# Shaping a minibinder against a SnoaL-like protein

A tryptophan projected from a helix of the target, a SnoaL-like domain-containing protein from Micrococcales, offering a broad aromatic face to an 84-residue helical minibinder.

Target sequence: MTAALKQLIDRNLEAVSAKDLDKAVAAFAVDGALIDPHYPIDRMQGHEQIAEGFRWVFAGMQQLGFTVERYFFADDGLTVSVEVLSNHVLKNGRPLEFRQVFVVETCDGLITRWQAYEPYGPHGVGGFFLGLGKRATGCVTAPPPEPVRAILQRHGAGVAHHSTVMGAE

Starting binder: SREEARRELSRLARLIDEAVDAEDYRLAKRLLRRHVRIVRRYFGEDAEEFEELQRQVDRFPLSNSIGIQIVIGMFLEAHDKLMR

This is the structural model for those sequences.
């Protein structure tokens, strides 16, 4: 059950990334809904409206990218929440990166409801980390958290020594 | 003149891009309206596309940064086409 649900999510994100309108729409039940506030109409009901929404977003992007970070499967075997990093390139070449959550409901192997939850508005996490950023550097990503071991090694700059890789356990 | 208009449109496009970098979407929307007024006055045959994109961006609340950025990306691409 969870494997089939995961495959449905992965295939739909791949279809959207490929700008494959027919596959992206066909993943939805005929009465399914796509709910996403970054579209001009934030609730798209049925295949016709969903297709119009995908046409709009495909026209606004040079490139769409999704990296799924975690899946959370409900006990009903029909509902999944998905943590995703969106890493797109806008029509004018500007990068657009943000994290979001999808909550996806299904029936008979088709999406009945795909709800996106977006980050905070203009004061969101991405803007926070970009406060010191420069436009000339292009895409901006948050630096990875530094392990405590690396911090301790830097504290004695004149006597610094190589860090060792932590064991997998 | 059209040449003076092109220079002002290019200045506005840069300022719009800078406002987006600064996440000042209120300023970005205001600058975009100025850009559209100049296009309408000096490049009327091209104005409908810019006016539609202005209407789209104005429908998004300021908190909807992703929607605003997508439409501004389309707007700046249309601007680049006009300047060629």

In the starting complex, this residue, target Trp56, met binder Gln56, Phe60, Ile70 and Met74. Nearby, binder Asp17 and Asp21 formed salt bridges with target Arg94. All structures and binding outcomes here were computed, not measured. A script chose the binder swaps, and each mutant was compared with its parent sequence, the best design up to that point.

## I70F + M74A + E77D

On the binder's fourth helix, Ile70 touched target Trp56, Met61 and Leu90, Met74 touched target Trp56 and Gly60, and Glu77 met target Lys91. Next to the parent sequence, this mutant was predicted to bind far worse. Phe70 added target Val57 and Asp77 added target Asn92, but Ala74 made no lasting contact. Uncovering the tryptophan or crowding it with phenylalanine may have been costly.

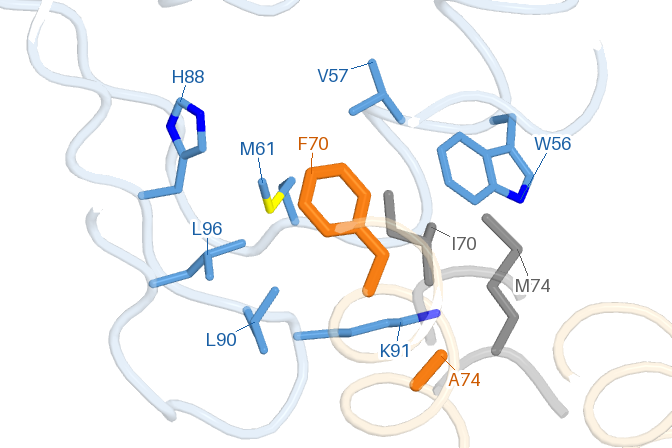
I70F and M74A near target Trp56, Met61 and Leu90, with old side chains gray, new ones orange and target residues blue. In every panel, a dashed line is a polar contact in that particular model; only those that persist from model to model count as bonds in the text.

## D17W + F60S + N64I

Binder Asp17, on the first helix, paired with target Arg94. In a binder loop, Phe60 lay against target His38, Tyr39, Pro40 and Trp56, while Asn64 hydrogen-bonded to the target's Pro37 backbone. The swaps reduced predicted binding. Trp17 met target Asn92 and Arg94, and Ile64 met target His38, but Ser60 lost hold. Giving up aromatic packing and a hydrogen bond probably outweighed the new contacts.

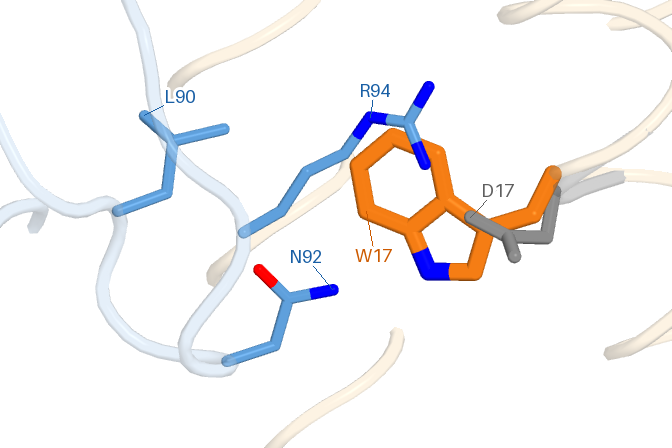
D17W near target Leu90, Asn92 and Arg94, with the old binder overlaid on the new pose.

## Q56W + E77Y

Gln56, on the binder's third helix, hydrogen-bonded to target Trp56, and binder Glu77 touched target Lys91. With these swaps, the binder was expected to track the parent sequence closely, and the parent was kept. The new tryptophan rested against the target's, and Tyr77 reached target Lys91 and Asn92. Added packing may have offset the lost hydrogen bond.

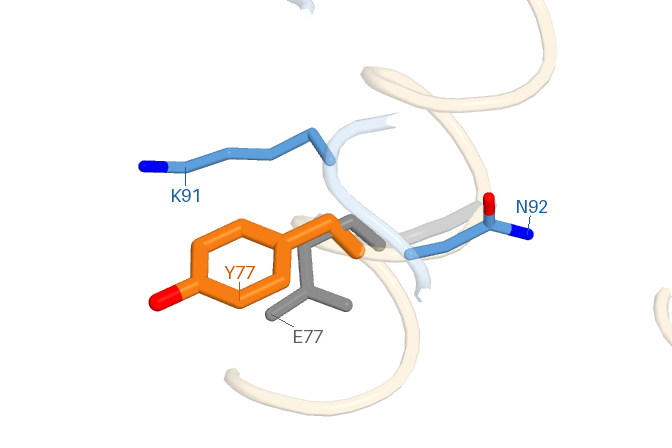
E77Y beside target Lys91 and Asn92.

## E23L + I70V

Glu23, in a binder loop, grazed target Pro122 and His123, while binder Ile70 sat among target Trp56, Met61 and Leu90. The mutant bound worse than the parent sequence in the prediction. Leu23 settled against target Pro122, and Val70 exchanged target Met61 for Gly60. Binder Phe60 also lost target His38. The shorter valine may have underfilled this hydrophobic patch.

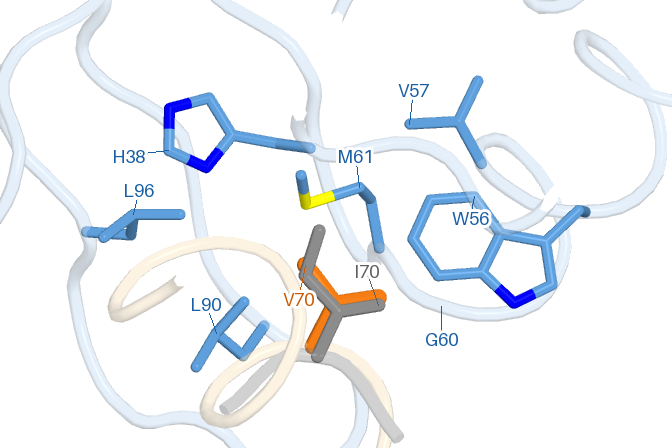
I70V among target Trp56, Gly60, Met61 and Leu90.

## E23G + G67E + G73A

Binder Glu23 brushed target Pro122 and His123; on the fourth helix, Gly67 skirted target His38, and Gly73 target Lys91 and Asn92. These swaps cut predicted binding sharply, leaving no reliable placement for the binder. Without contacts to inspect, one guess was that the helix glycines allowed a close approach that side chains obstructed.

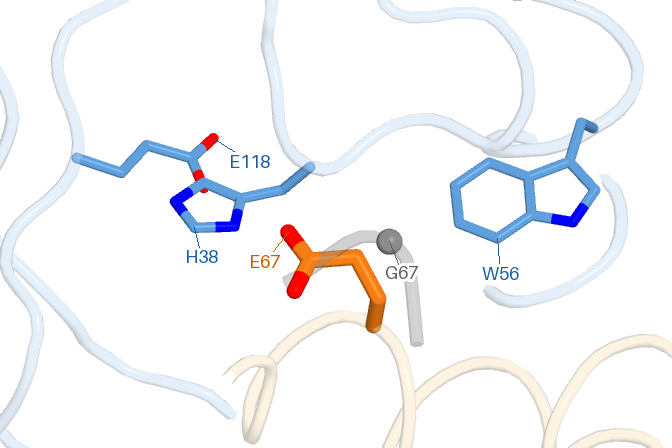
G67E near target His38, Trp56 and Glu118.

## Q69N + G73A

On the binder's fourth helix, Gln69 lightly touched target Leu90, Arg94 and Leu96, and Gly73 lay near target Lys91 and Asn92. Carrying this pair, the binder was predicted to underperform the parent sequence. Both new residues met target Leu90, and Ala73 also met target Asn92, but binder Ile70 lost that leucine. The new contacts may have displaced a more useful one.

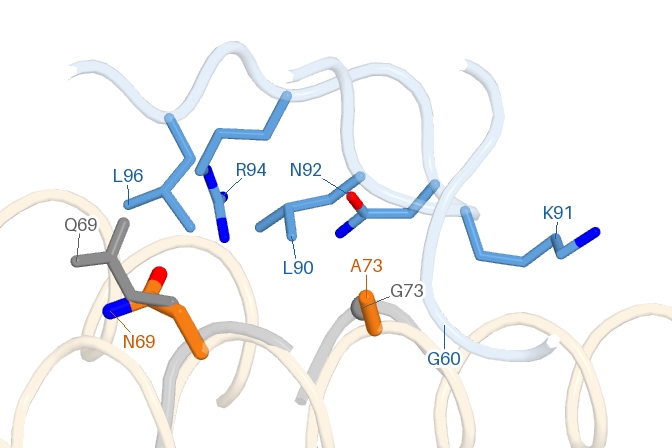
Q69N and G73A near target Leu90, Asn92 and Arg94.

## D17W + E23Y + S65M

Binder Asp17 paired with target Arg94, Glu23 grazed target Pro122 and His123, and Ser65, early in the fourth helix, had no stable partner. The mutant was predicted to bind better and became the parent sequence.

The pose shifted. Trp17 lay against target Arg94, Tyr23 reached target Pro122, Leu130 and Lys134, and Met65 covered target Pro119, Tyr120 and Gly121. Binder Ser63 gained a backbone-to-backbone hydrogen bond with target Gly121. Larger side chains probably extended the interface, though no single swap could be credited; D17W had also appeared in a less favored mutant.

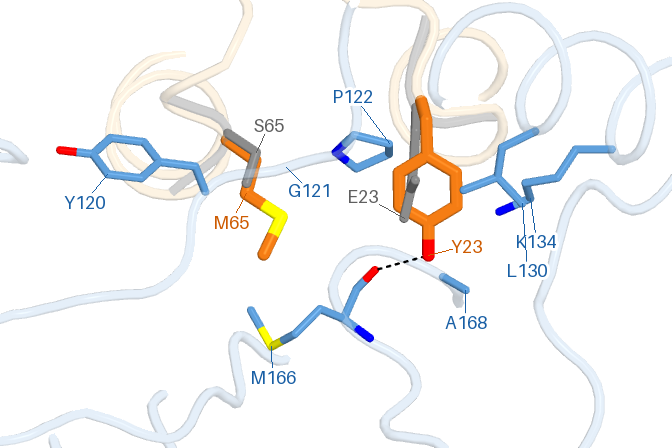
E23Y and S65M near target Tyr120, Gly121, Pro122 and Lys134, with the old binder overlaid on the new pose.

## R59V + P61D

Neither Arg59, ending the binder's third helix, nor Pro61, in the following loop, had a steady target contact. The swaps boosted predicted binding, and both were carried forward. Val59 rested on target Pro40, a suitable nonpolar partner, while Asp61 made no lasting contact. Replacing the binder's proline may also have relaxed the loop.

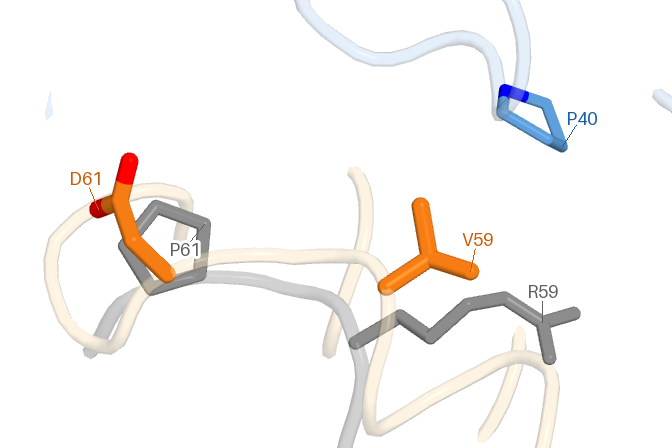
R59V and P61D near target Pro40.

## W17S + Y23G

Binder Trp17 lay against target Arg94, while Tyr23 touched target Pro122, Gly131 and Lys134, hydrogen-bonding to the lysine. With these swaps, the binder was expected to fall behind the parent sequence. Ser17 only brushed the arginine, and Gly23 only grazed target Pro122 and Gly127. The result suggested that at least one of the aromatic side chains contributed.

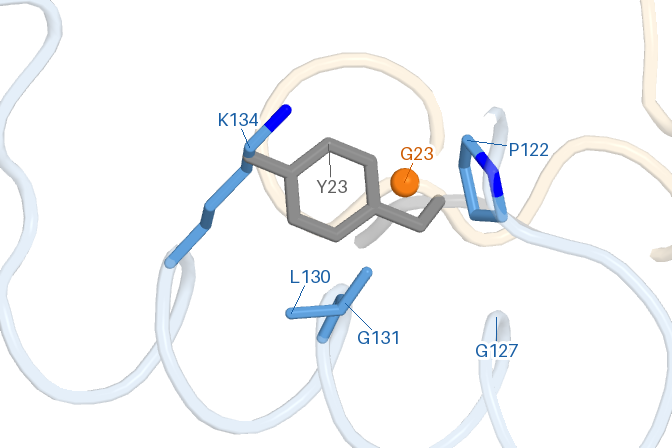
Y23G near target Pro122, Gly131 and Lys134.

## A22V + I66M + Q69G

Ala22, on the binder's first helix, skimmed target Gly127, Phe128 and Arg135. On the fourth, Ile66 nestled against target His38, Phe98, Glu118 and Pro119, and Gln69 grazed target Leu90, Arg94 and Leu96. Beside the parent sequence, the mutant was predicted to bind far worse. No dependable pose emerged to explain this, although methionine may have fitted poorly and glycine may have destabilized the helix.

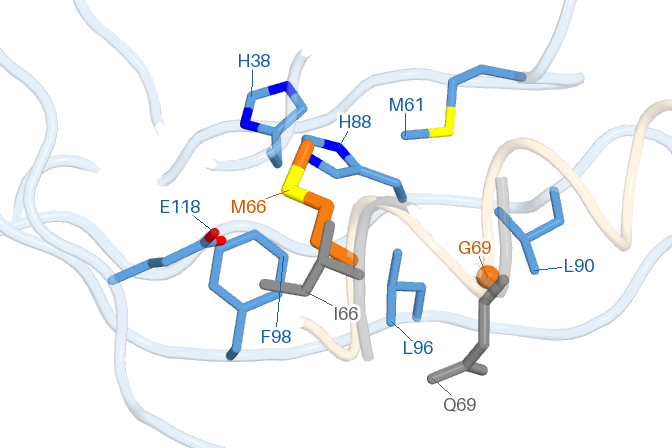
I66M and Q69G near target His38, Leu90, Leu96 and Phe98.

## S63E + I66P + E77D

Ser63, in a binder loop, bonded to target Gly121 through its backbone and touched target His123. Binder Ile66 met target His38, Phe98, Glu118 and Pro119, and Glu77 met target Lys91 and Asn92. The swaps greatly reduced predicted binding.

Glu63 hydrogen-bonded to target His123 and Gly124 instead, Pro66 kept only target His38 and Phe98, and Asp77 retained its partners. Binder Met65 lost target Pro119 and Gly121, and binder Asp21 lost its salt bridge. The junction of loop and helix had probably been distorted.

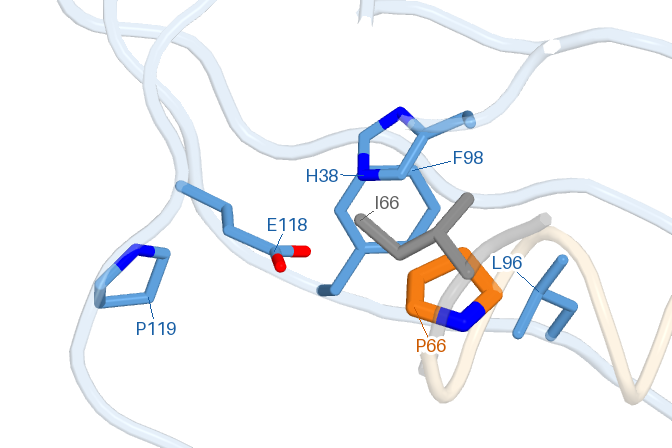
I66P near target His38, Phe98, Glu118 and Pro119.

## S63G + E77D

Binder Ser63 again began against target Gly121 and His123, and Glu77 against target Lys91 and Asn92. With this pair included, the binder was predicted to outbind the parent sequence, which it replaced.

Gly63 kept the backbone bond to target Gly121, and Asp77 kept both partners. Binder Asp61 gained a hydrogen bond to target Tyr120 and binder Leu76 reached target Asn92, although Tyr23 left target Pro122. Glycine's flexibility may have helped the loop settle. E77D had also featured in mutants that fared badly, so its contribution remained uncertain.

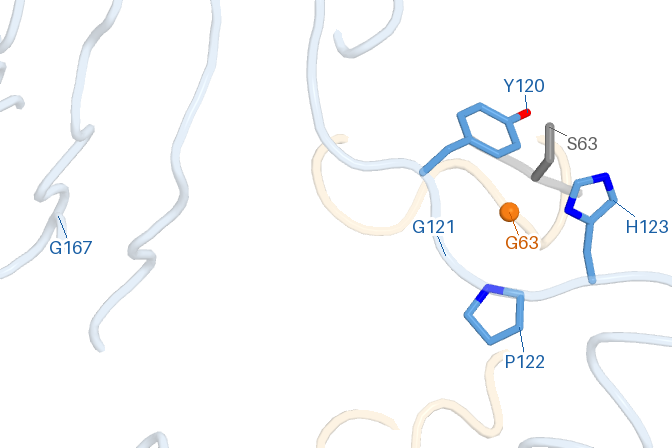
S63G beside target Tyr120, Gly121 and His123.

## Q69W + G73Q

Binder Gln69 grazed target Leu90 and Leu96, and Gly73 skirted target Leu90, Lys91 and Asn92. The mutant bound far worse than the parent sequence in the prediction, which found no trustworthy pose. Larger side chains on this helix face plausibly left too little clearance.

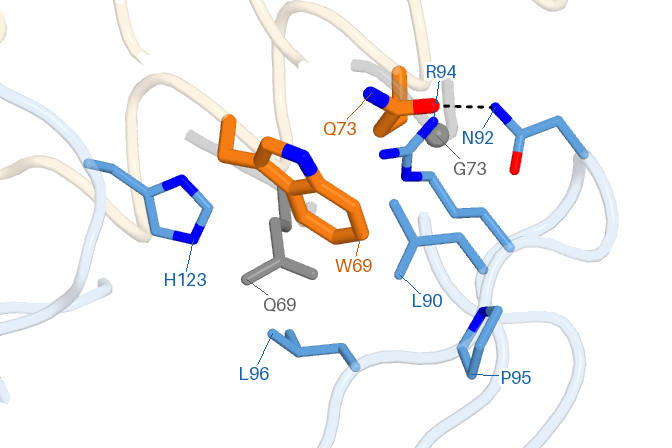
Q69W and G73Q near target Leu90, Asn92, Arg94 and Leu96.

## D24Q + I66Q + D77R

Asp24, in a binder loop, formed a salt bridge with target Arg135. Binder Ile66 touched target His38, Phe98 and Glu118, and Asp77 touched target Lys91 and Asn92. The swaps lowered predicted binding. Gln24 lost its partner, Gln66 lost target Glu118, and Arg77 lost target Asn92. The broken salt bridge, a polar group against phenylalanine and a positive charge beside lysine could each have contributed.

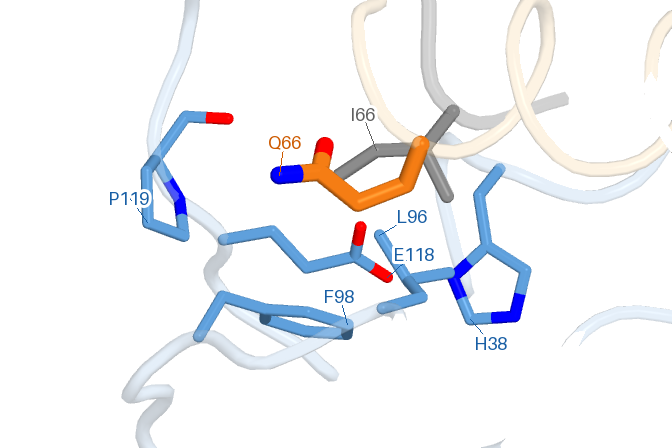
I66Q near target His38, Phe98 and Glu118.

## Y23L + D77L

Binder Tyr23 rested on target Lys134, and Asp77 on target Lys91 and Asn92. With both leucines present, the binder was expected to trail the parent sequence by a wide margin. Leu23 touched target Pro122 and Lys134, and Leu77 kept only target Lys91. Binder Trp17 lost target Leu90, and Ile70 lost target His38. Leucine may have suited these polar surroundings poorly, but the modest contact changes hardly explained so large a drop.

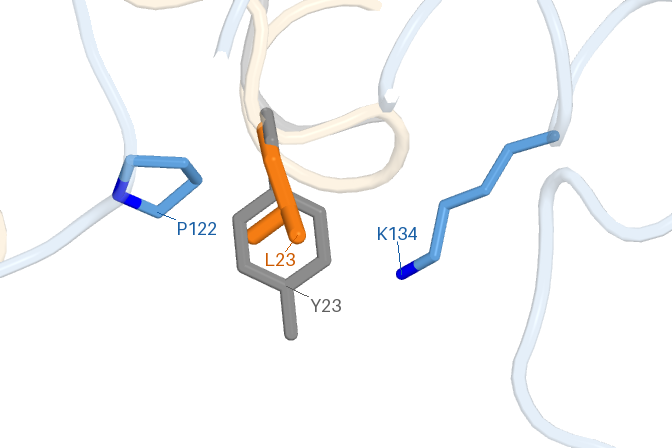
Y23L near target Pro122 and Lys134.

## The resulting design

The best design overall carried D17W + E23Y + R59V + P61D + S63G + S65M + E77D. It was predicted to bind far better than the starting binder, with a confidently modelled interface.

Final binder: SREEARRELSRLARLIWEAVDAYDYRLAKRLLRRHVRIVRRYFGEDAEEFEELQRQVDVFDLGNMIGIQIVIGMFLDAHDKLMR

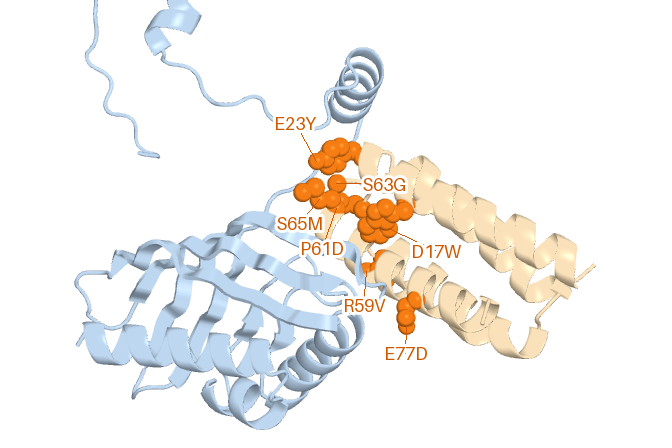
The whole final complex, with the target pale blue, the binder pale orange and side chains differing from the start as orange spheres.

## What the target wanted

Because swaps came in groups, preferences at single positions remained inferences. The predictions favored a hydrophobic core: binder Phe60, Ile70 and Met74 around target Trp56, with Ile66 against target His38 and Phe98. Around it, they favored aromatic binder residues at 17 and 23, facing target Arg94 and Lys134, and an acid at 24 for target Arg135. Along the binder's central loop, they favored Val59 on target Pro40, Met65 on target Gly121, and hydrogen bonds from Asp61, Gly63 and Asn64 to target Tyr120, Gly121 and Pro37, respectively. Binder position 77 accepted an acid or tyrosine beside target Lys91 and Asn92.

The predictions disfavored mutants that shrank the core residues, replaced either core isoleucine or Gln69, put leucine or arginine at 77, or added side chains at the binder's Gly67 and Gly73.